The target is a Mob1/phocein family protein from Strongyloidea.

Target sequence: MYGVIAEVCTKQSCPTMSGGSKYEYLWQDGAEYKKPTRVAAPDYMMLLMDWIEVRINDENIFPTSTNVPFPKDFRQICKKILTRLFRVFVHVYIHHFDRLVDIGAVCFVP

Starting antibody Fv, numbered sequentially along each chain: VH: EVQLVESGGGLVKPGGSLKLSCAASGFDFSAYSLSWVRQSPEKRLEWVATIWYTGNKKYYPDSVKGRFTISRDNAKNTLYLQMSSLRSDDTAIYYCTRARGQSTIIAYWGQGTILTVSS VL: DIVVTQSPKFMSTSAGDRVSITCKARQDVSFKLNWYQQKPGQSPKLLIYRMILLNTGVPDRFTGSGSGTDFTLTISSVQSEDVADYFCQQFGNNSYTFGAGTKLELK

Structure prediction before any mutation:
Amino acid sequence: MYGVIAEVCTKQSCPTMSGGSKYEYLWQDGAEYKKPTRVAAPDYMMLLMDWIEVRINDENIFPTSTNVPFPKDFRQICKKILTRLFRVFVHVYIHHFDRLVDIGAVCFVP
Amino acid sequence: EVQLVESGGGLVKPGGSLKLSCAASGFDFSAYSLSWVRQSPEKRLEWVATIWYTGNKKYYPDSVKGRFTISRDNAKNTLYLQMSSLRSDDTAIYYCTRARGQSTIIAYWGQGTILTVSS
Amino acid sequence: DIVVTQSPKFMSTSAGDRVSITCKARQDVSFKLNWYQQKPGQSPKLLIYRMILLNTGVPDRFTGSGSGTDFTLTISSVQSEDVADYFCQQFGNNSYTFGAGTKLELK
Repeated sequence: MYGVIAEVCTKQSCPTMSGGSKYEYLWQDGAEYKKPTRVAAPDYMMLLMDWIEVRINDENIFPTSTNVPFPKDFRQICKKILTRLFRVFVHVYIHHFDRLVDIGAVCFVP
Repeated sequence: EVQLVESGGGLVKPGGSLKLSCAASGFDFSAYSLSWVRQSPEKRLEWVATIWYTGNKKYYPDSVKGRFTISRDNAKNTLYLQMSSLRSDDTAIYYCTRARGQSTIIAYWGQGTILTVSS
Repeated sequence: DIVVTQSPKFMSTSAGDRVSITCKARQDVSFKLNWYQQKPGQSPKLLIYRMILLNTGVPDRFTGSGSGTDFTLTISSVQSEDVADYFCQQFGNNSYTFGAGTKLELK
């Protein structure tokens, strides 16, 4: 699905990561992006995919052994992951709805 | 300012061993994944090792697996590459590299240290 | 290891020209492709990461594009300071492989 949306979600079409006219989502990761930073929607999605992948593969967060407990802040980390993923869904749903209908990912409902 | 300074290169005979060091400064060393990348005399780039910022994941290509060991000492802000069973095709410039943010994307490169494996 | 094939090996062009360098991965690597620039006598520098993102300080005449297996680095108007070797690099499957490089020269 994301690869198909990338054809219509470009730096030109989506110069900010937005959720409609009221919300703009800023990227922050505590490293290269220490302050909340405006980035284009496709850039936000790429940053997010890398950020999630590192965390999912981090055994200090997602242990691969039953002997190792989850960290104390596991639920908060998961909530942050899901919140950021939700922002991507909101952007695509609001700004690229016609493309979602074209590929059969949603039904149009007036 | 991100600085990565490699050392420990030199001339080694085939079958020999050598340990490279990389002194890092200008950033929170423990927060970043680190890698070694080498460049052959023919200018081909080849990744040789990665260690994650956690220290618990290490990755190697088949060409060096079992012969090279990457390690880090966060107290000394130093990355290491222990090499053994060296071959002539290990001759290269060895670059210490740091990831971009909390990723595995190789972004910052040192100036390199030269390893020559020759009889 | 995922082989990436880079073309052309060598490109001679004029200042102001638009040039493109291609990189083809043997397998789908999604967006996990970077571009590096190496000027004569220097270490490589990250130019573009994750297919499309410009690294800090990279001029906007550089753009990355592609999908899955086919990737392109484009320089919209070549400048004299762009004379360098260019390398693509995939980072899928917890491994890294570099293309063989493209040498860009000015006529």

All structures and effects on binding here are computed estimates, not measurements.

## Variant 1: VH 32 and 53

VH tyrosine 32 to methionine with VH tyrosine 53 to tryptophan is predicted to be unfavorable for binding. In the parent sequence, VH Tyr32 rests on target Ala31, while VH Tyr53 lies against target Val54 and hydrogen-bonds to target Asp58. The variant cannot be placed reliably on the target, and either replacement could be responsible.

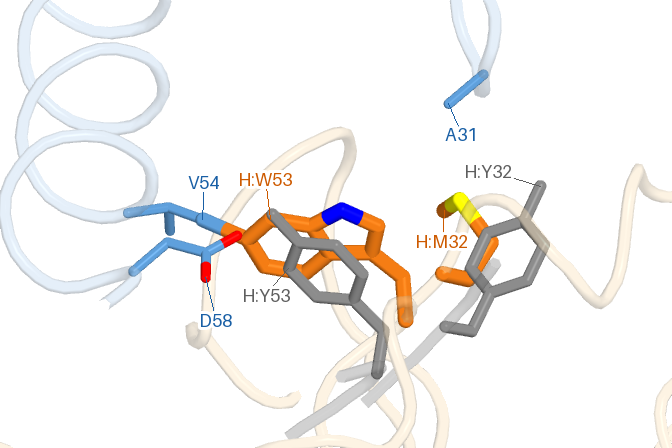
VH tyrosine 53 to tryptophan and tyrosine 32 to methionine, with old side chains gray, new ones orange, and target Ala31, Val54 and Asp58 blue. Here and below, any dashes link polar atoms that lie close in one sampled model; the discussion ignores those that don't recur across predictions.

## Variant 2: VH 53 and 100

With VH tyrosine 53 to phenylalanine and VH arginine 100 to glutamine, predicted binding comes out weaker than for the parent sequence. No dependable complex emerges. The cost may lie in removing the hydroxyl available to target Asp58, or the arginine that touches target Glu32 and hydrogen-bonds to target Tyr33.

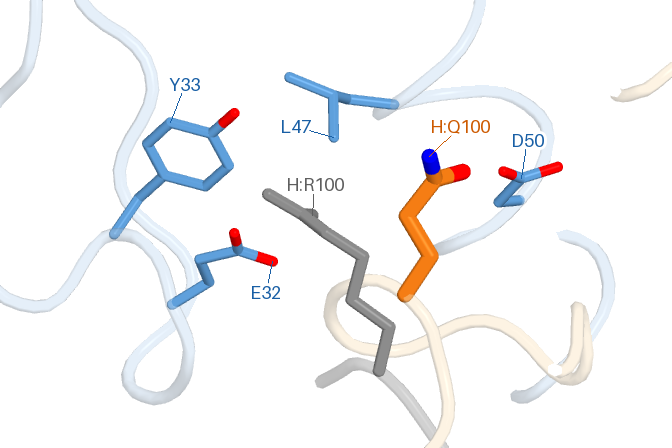
VH arginine 100 to glutamine, with target Glu32, Tyr33, Leu47 and Asp50.

## Variant 3: VH 100 and VL 53

Introducing VH arginine 100 to asparagine and VL leucine 53 to alanine is expected to lower binding. The binding geometry is uncertain, but both side chains shorten, plausibly giving up the arginine's reach to target Glu32 and Tyr33 and the leucine's packing against target Asp43 and Met46.

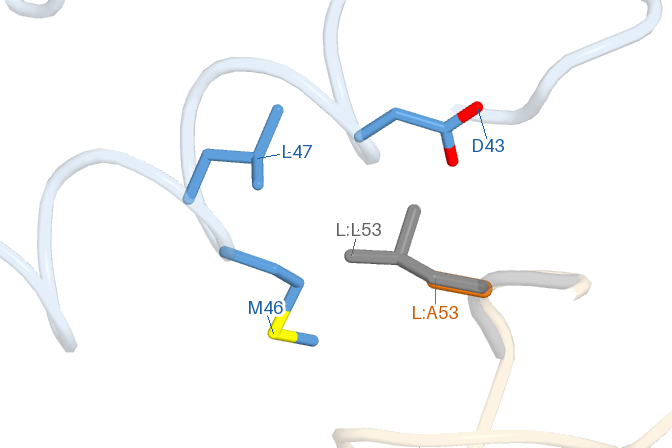
VL leucine 53 to alanine, overlaid on the parent pose with target Asp43, Met46 and Leu47.

## Variant 4: VH 32 and 103, VL 31

Relative to the parent sequence, VH tyrosine 32 to serine, VH serine 103 to alanine and VL phenylalanine 31 to isoleucine weaken the modelled association. The original residues touch target Ala31, Asp50, and the Tyr2 and Met46 pair, respectively. Losing two aromatic faces may cost packing, though there is no trustworthy structure to check.

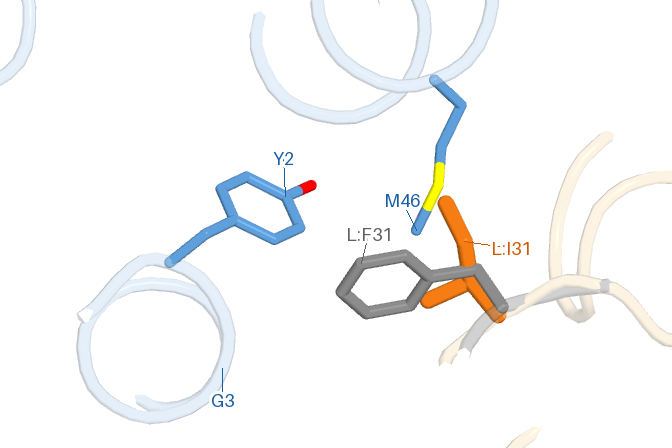
VL phenylalanine 31 to isoleucine, overlaid on the parent pose with target Tyr2, Gly3 and Met46.

## Variant 5: VH 101

Carrying VH glycine 101 to aspartate, the Fv is predicted to bind about as well as the parent sequence, which is retained. The glycine only grazes target Ala31 and Glu32. Aspartate puts a negative charge near target Asp29, and VH Arg100 stops packing against target Glu32. There seems to be room for a side chain, but no reward for an acid.

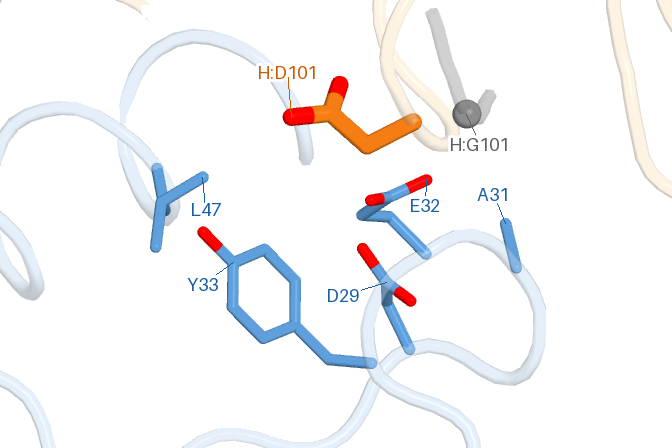
VH glycine 101 to aspartate, with target Asp29, Ala31, Glu32 and Tyr33.

## Variant 6: VH 32, 101 and 104

With VH tyrosine 32 to phenylalanine, glycine 101 to threonine and threonine 104 to phenylalanine, computed affinity rises above that of the parent sequence. VH Thr101 hydrogen-bonds to target Asp29 and Glu32, partly through backbone atoms, and nestles against target Glu32 and Tyr33. A small, neutral hydrogen-bond donor appears to suit this acidic loop.

VH Phe32 reaches target Glu32 as well as Ala31, and VH Phe104 covers target Glu53 and Val54 on the helix, where threonine hardly made contact. Elsewhere, VH Asp28 gains a salt bridge to target Lys34, while VL loses some packing against target Asp43 and Met46. The replacements cannot be credited separately, and all three carry forward.

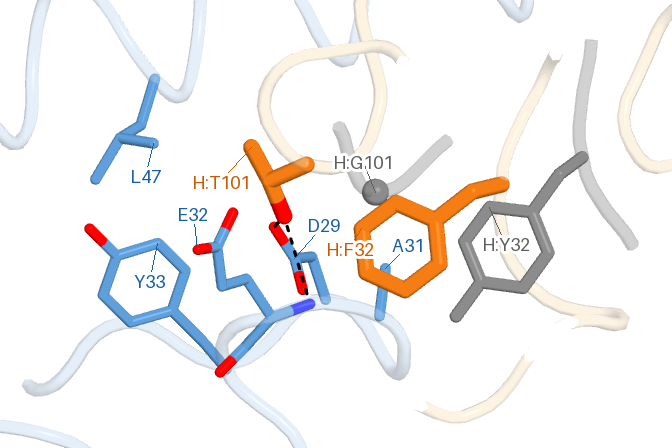
VH glycine 101 to threonine and tyrosine 32 to phenylalanine, with target Asp29, Ala31, Glu32 and Tyr33.

## Variant 7: VH 32, 103 and 105

Combining VH phenylalanine 32 to leucine, serine 103 to glycine and isoleucine 105 to methionine is unfavorable for predicted binding. VH Met105 takes over the serine's packing against target Asp50. However, VH Leu32 has no lasting contact, and VH Arg98 loses its salt bridge to target Glu32, suggesting a looser hold on the acidic loop.

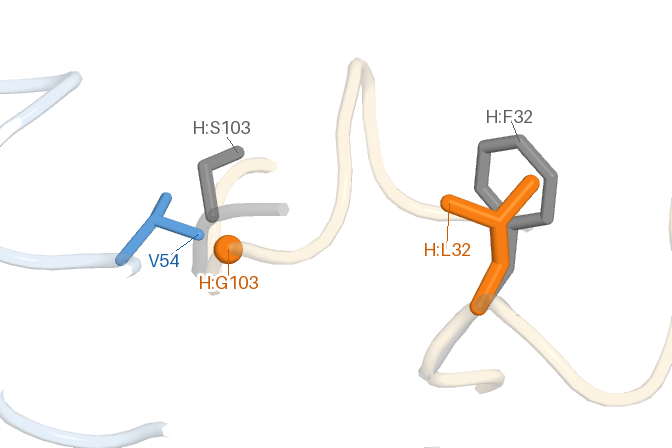
VH serine 103 to glycine and phenylalanine 32 to leucine, with target Val54 and the parent overlaid on the new pose.

## Variant 8: VH 53, 100 and 104

With VH tyrosine 53 to arginine, arginine 100 to phenylalanine and phenylalanine 104 to aspartate, modelled binding comes out far weaker than for the parent sequence. No convincing arrangement is found. Two rings on target Val54 become charged groups, and the aspartate may also repel target Glu53.

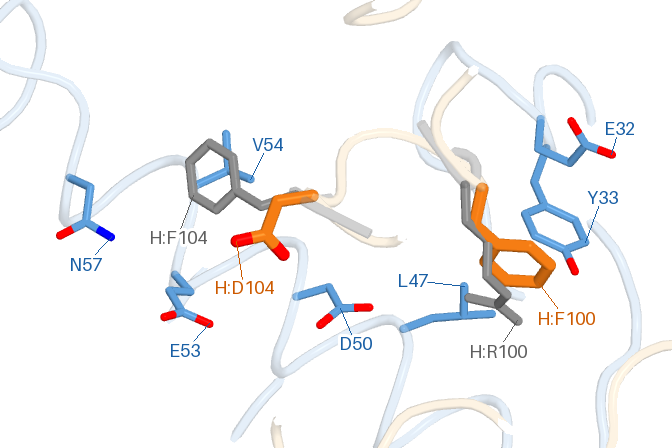
VH arginine 100 to phenylalanine and phenylalanine 104 to aspartate, with target Glu32, Tyr33, Glu53 and Val54.

## Variant 9: VH 31 and 101

Introducing VH alanine 31 to leucine and threonine 101 to histidine is predicted to lower binding sharply. VH Leu31 still touches target Ala31. VH His101 hydrogen-bonds to target Glu32 and reaches target Leu47, but lacks the threonine's bond to target Asp29 and its backbone interactions. The ring may be too bulky for that close fit.

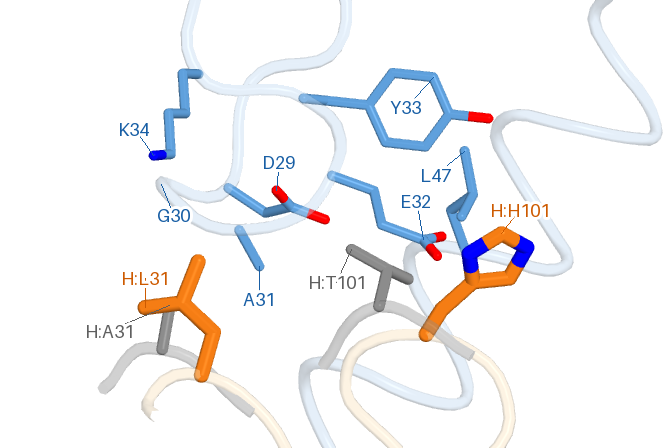
VH threonine 101 to histidine and alanine 31 to leucine, with target Asp29, Ala31, Glu32 and Leu47.

## Variant 10: VH 28, 31 and 52

Relative to the parent sequence, VH aspartate 28 to asparagine, alanine 31 to serine and tryptophan 52 to arginine greatly weaken the computed association. They remove the charge paired with target Lys34, add polarity beside target Ala31, and replace the ring lying on target Asn57 and Asp58. The modelled complex is too uncertain to show which matters.

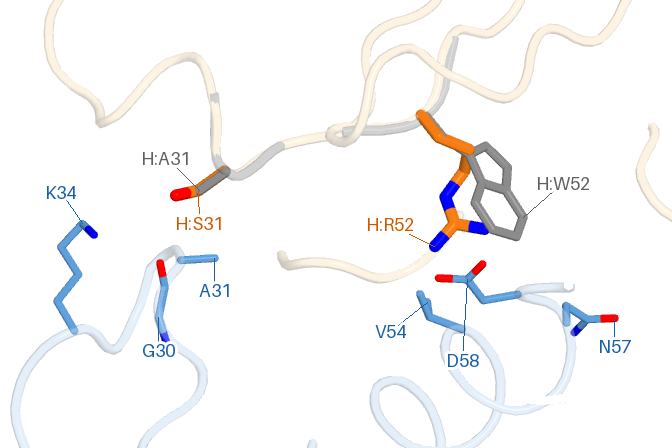
VH tryptophan 52 to arginine and alanine 31 to serine, overlaid on the parent pose with target Ala31, Lys34, Asn57 and Asp58.

## Variant 11: VH 52

Carrying VH tryptophan 52 to leucine, the Fv is predicted to be a stronger binder than the parent sequence. Leucine keeps the contact with target Asp58 but gives up target Asn57. Its neighbours gain hydrogen bonds: VH Tyr53 and Asn56 to target Asp58, and VH Tyr59 to target Asn57. The smaller hydrophobic side chain probably lets CDR-H2 settle more closely, and it carries forward.

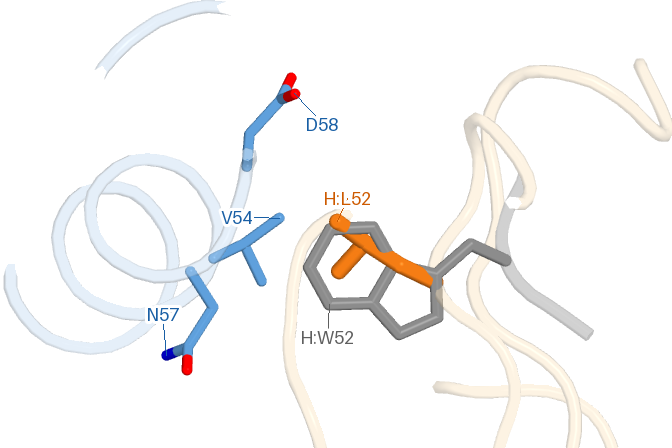
VH tryptophan 52 to leucine, with target Val54, Asn57 and Asp58.

## Variant 12: VH 53

With VH tyrosine 53 to aspartate, expected affinity sinks far below that of the parent sequence. The tyrosine covers target Val54 and hydrogen-bonds to target Asp58. Although the variant has no reliable placement, the likely explanation is lost packing together with repulsion between the two aspartates.

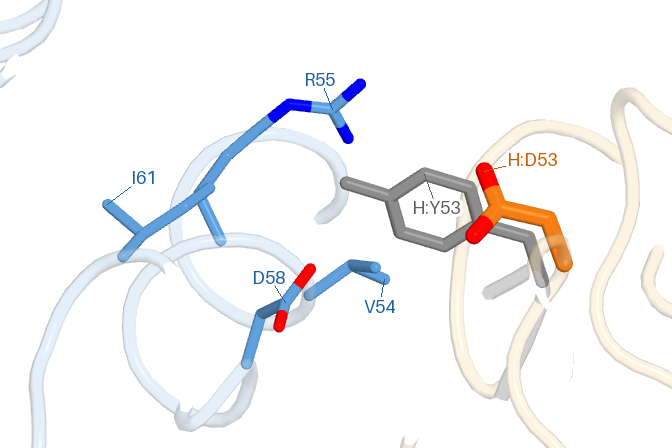
VH tyrosine 53 to aspartate, with target Val54, Arg55, Asp58 and Ile61.

## Variant 13: VH 33 and 57

VH serine 33 to isoleucine with VH lysine 57 to asparagine is favorable for predicted binding. VH Ile33 adds hydrophobic contact with target Val54, where serine had no stable partner. VH Asn57 trades the lysine's salt bridge to target Glu59 for hydrogen bonds to the backbone of target Asn57 and Glu59. VH Thr54 also gains a bond to target Asn60, while VH Tyr53 loses its bond to target Asp58. Either replacement could drive the gain, and both enter the parent sequence.

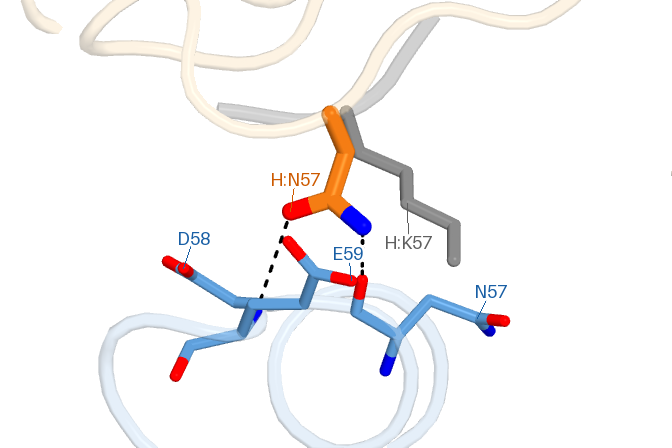
VH lysine 57 to asparagine, with target Asn57, Asp58 and Glu59.

## Variant 14: VH 33 and VL 91

With VH isoleucine 33 to tryptophan and VL phenylalanine 91 to tryptophan, computed binding comes out far weaker than for the parent sequence. The isoleucine sits on target Val54, and the phenylalanine skims target Asp50. Larger rings may crowd the interface, but no credible structure is available to show it.

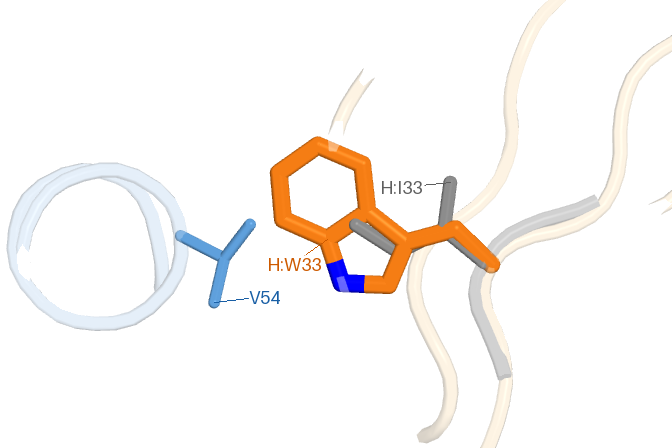
VH isoleucine 33 to tryptophan, overlaid on the parent pose with target Val54.

## Variant 15: VH 101 and VL 94

Introducing VH threonine 101 to serine and VL asparagine 94 to glycine is expected to lower binding. Serine keeps most of the threonine's contacts but loses the bond to the backbone of target Glu32, perhaps because threonine's methyl helps orient the hydroxyl. Glycine drops a faint contact with target Asn57, and VH Asn56 and Asn57 also lose hydrogen bonds, so the cost could arise at either site.

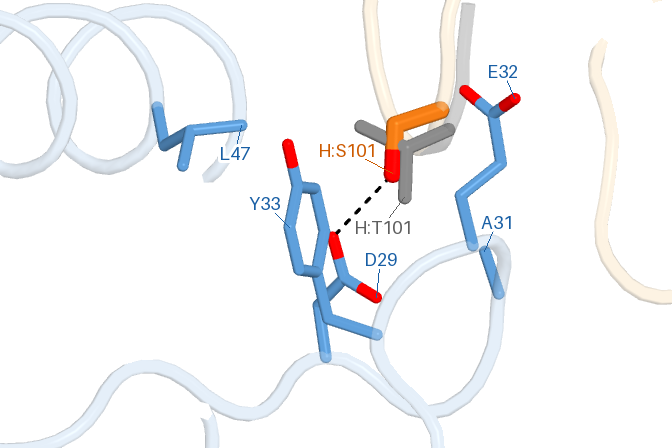
VH threonine 101 to serine, with target Asp29, Glu32 and Tyr33.

## Variant 16: VH 98 and 100

Relative to the parent sequence, VH arginine 98 to lysine and arginine 100 to serine weaken the predicted association. Lysine preserves the salt bridge to target Glu32, but serine loses the hydrogen bond to target Tyr33. CDR-H2 also sheds contacts with target Asn57, Asp58 and Asn60, which the local changes do not readily explain.

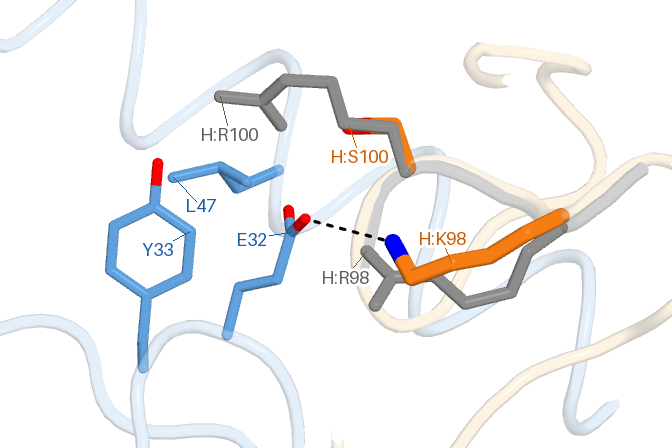
VH arginine 100 to serine and arginine 98 to lysine, with target Glu32, Tyr33 and Leu47.

## Variant 17: VH 32 and 52, VL 32

Carrying VH phenylalanine 32 to methionine, VH leucine 52 to methionine and VL lysine 32 to tyrosine, the Fv is modelled as a weaker binder than the parent sequence. VH Met52 adds contact with target Val54 and Asn57, but VH Met32 no longer reaches target Glu32. At target Glu53, VL Tyr32 substitutes a hydrogen bond and packing for a salt bridge, and VH Phe104 loses its packing. These losses apparently outweigh the gains.

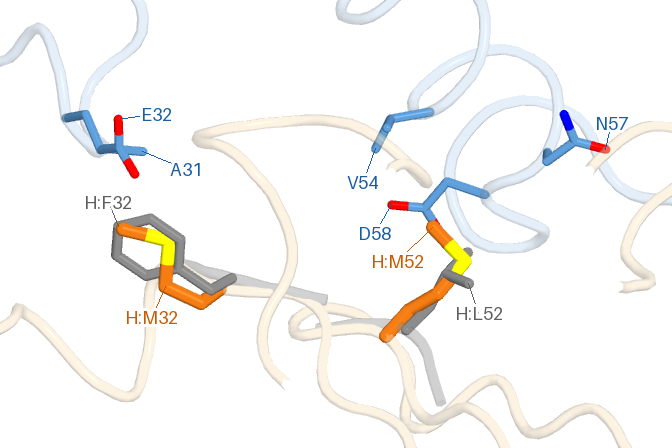
VH leucine 52 to methionine and phenylalanine 32 to methionine, with target Ala31, Glu32, Val54, Asn57 and Asp58.

## What the predictions favor

Variant 13 is the best design overall, with far better predicted binding than the start and a moderately confident interface. Its replacements give VH Phe32, Ile33, Leu52, Asn57, Thr101 and Phe104.

Final sequence: VH: EVQLVESGGGLVKPGGSLKLSCAASGFDFSAFILSWVRQSPEKRLEWVATILYTGNNKYYPDSVKGRFTISRDNAKNTLYLQMSSLRSDDTAIYYCTRARTQSFIIAYWGQGTILTVSS VL: DIVVTQSPKFMSTSAGDRVSITCKARQDVSFKLNWYQQKPGQSPKLLIYRMILLNTGVPDRFTGSGSGTDFTLTISSVQSEDVADYFCQQFGNNSYTFGAGTKLELK

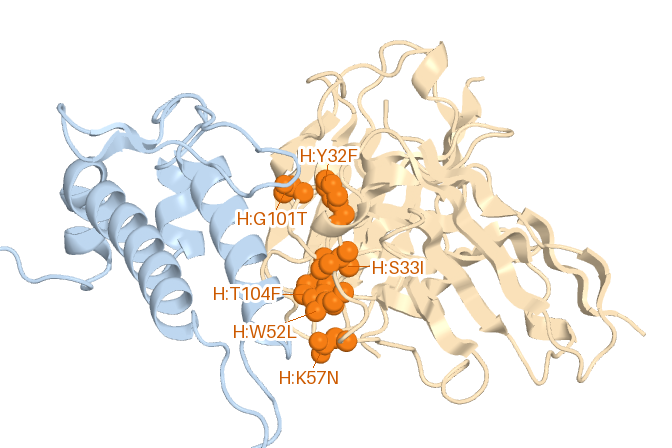
The final complex, with the target pale blue, the binder pale orange and side chains that differ from the start as orange spheres.

At the target loop from Asp29 to Lys34, the predictions favor a compact hydrogen-bonding threonine at VH 101, phenylalanine at VH 32, arginines at VH 98 and 100, and an acid at VH 28 facing target Lys34.

Around target Val54, they favor hydrophobic cover from VH Ile33, Tyr53 and Phe104. VL Arg50 and Lys32 supply positive charge to the nearby target Asp50 and Glu53, while VL Phe31 and Leu53 cover target Met46. From target Asn57 to Asn60, the preference is for a moderately sized leucine at VH 52 beside neutral hydrogen-bonding residues at VH 54, 56, 57 and 59.

The clearest thing to avoid is aspartate at VH 53. Variants with several replacements also argue, less directly, against an acid at VH 104, bulky rings at VH 33 or 101, and giving up the ring at VH 32 or the arginine at VH 100.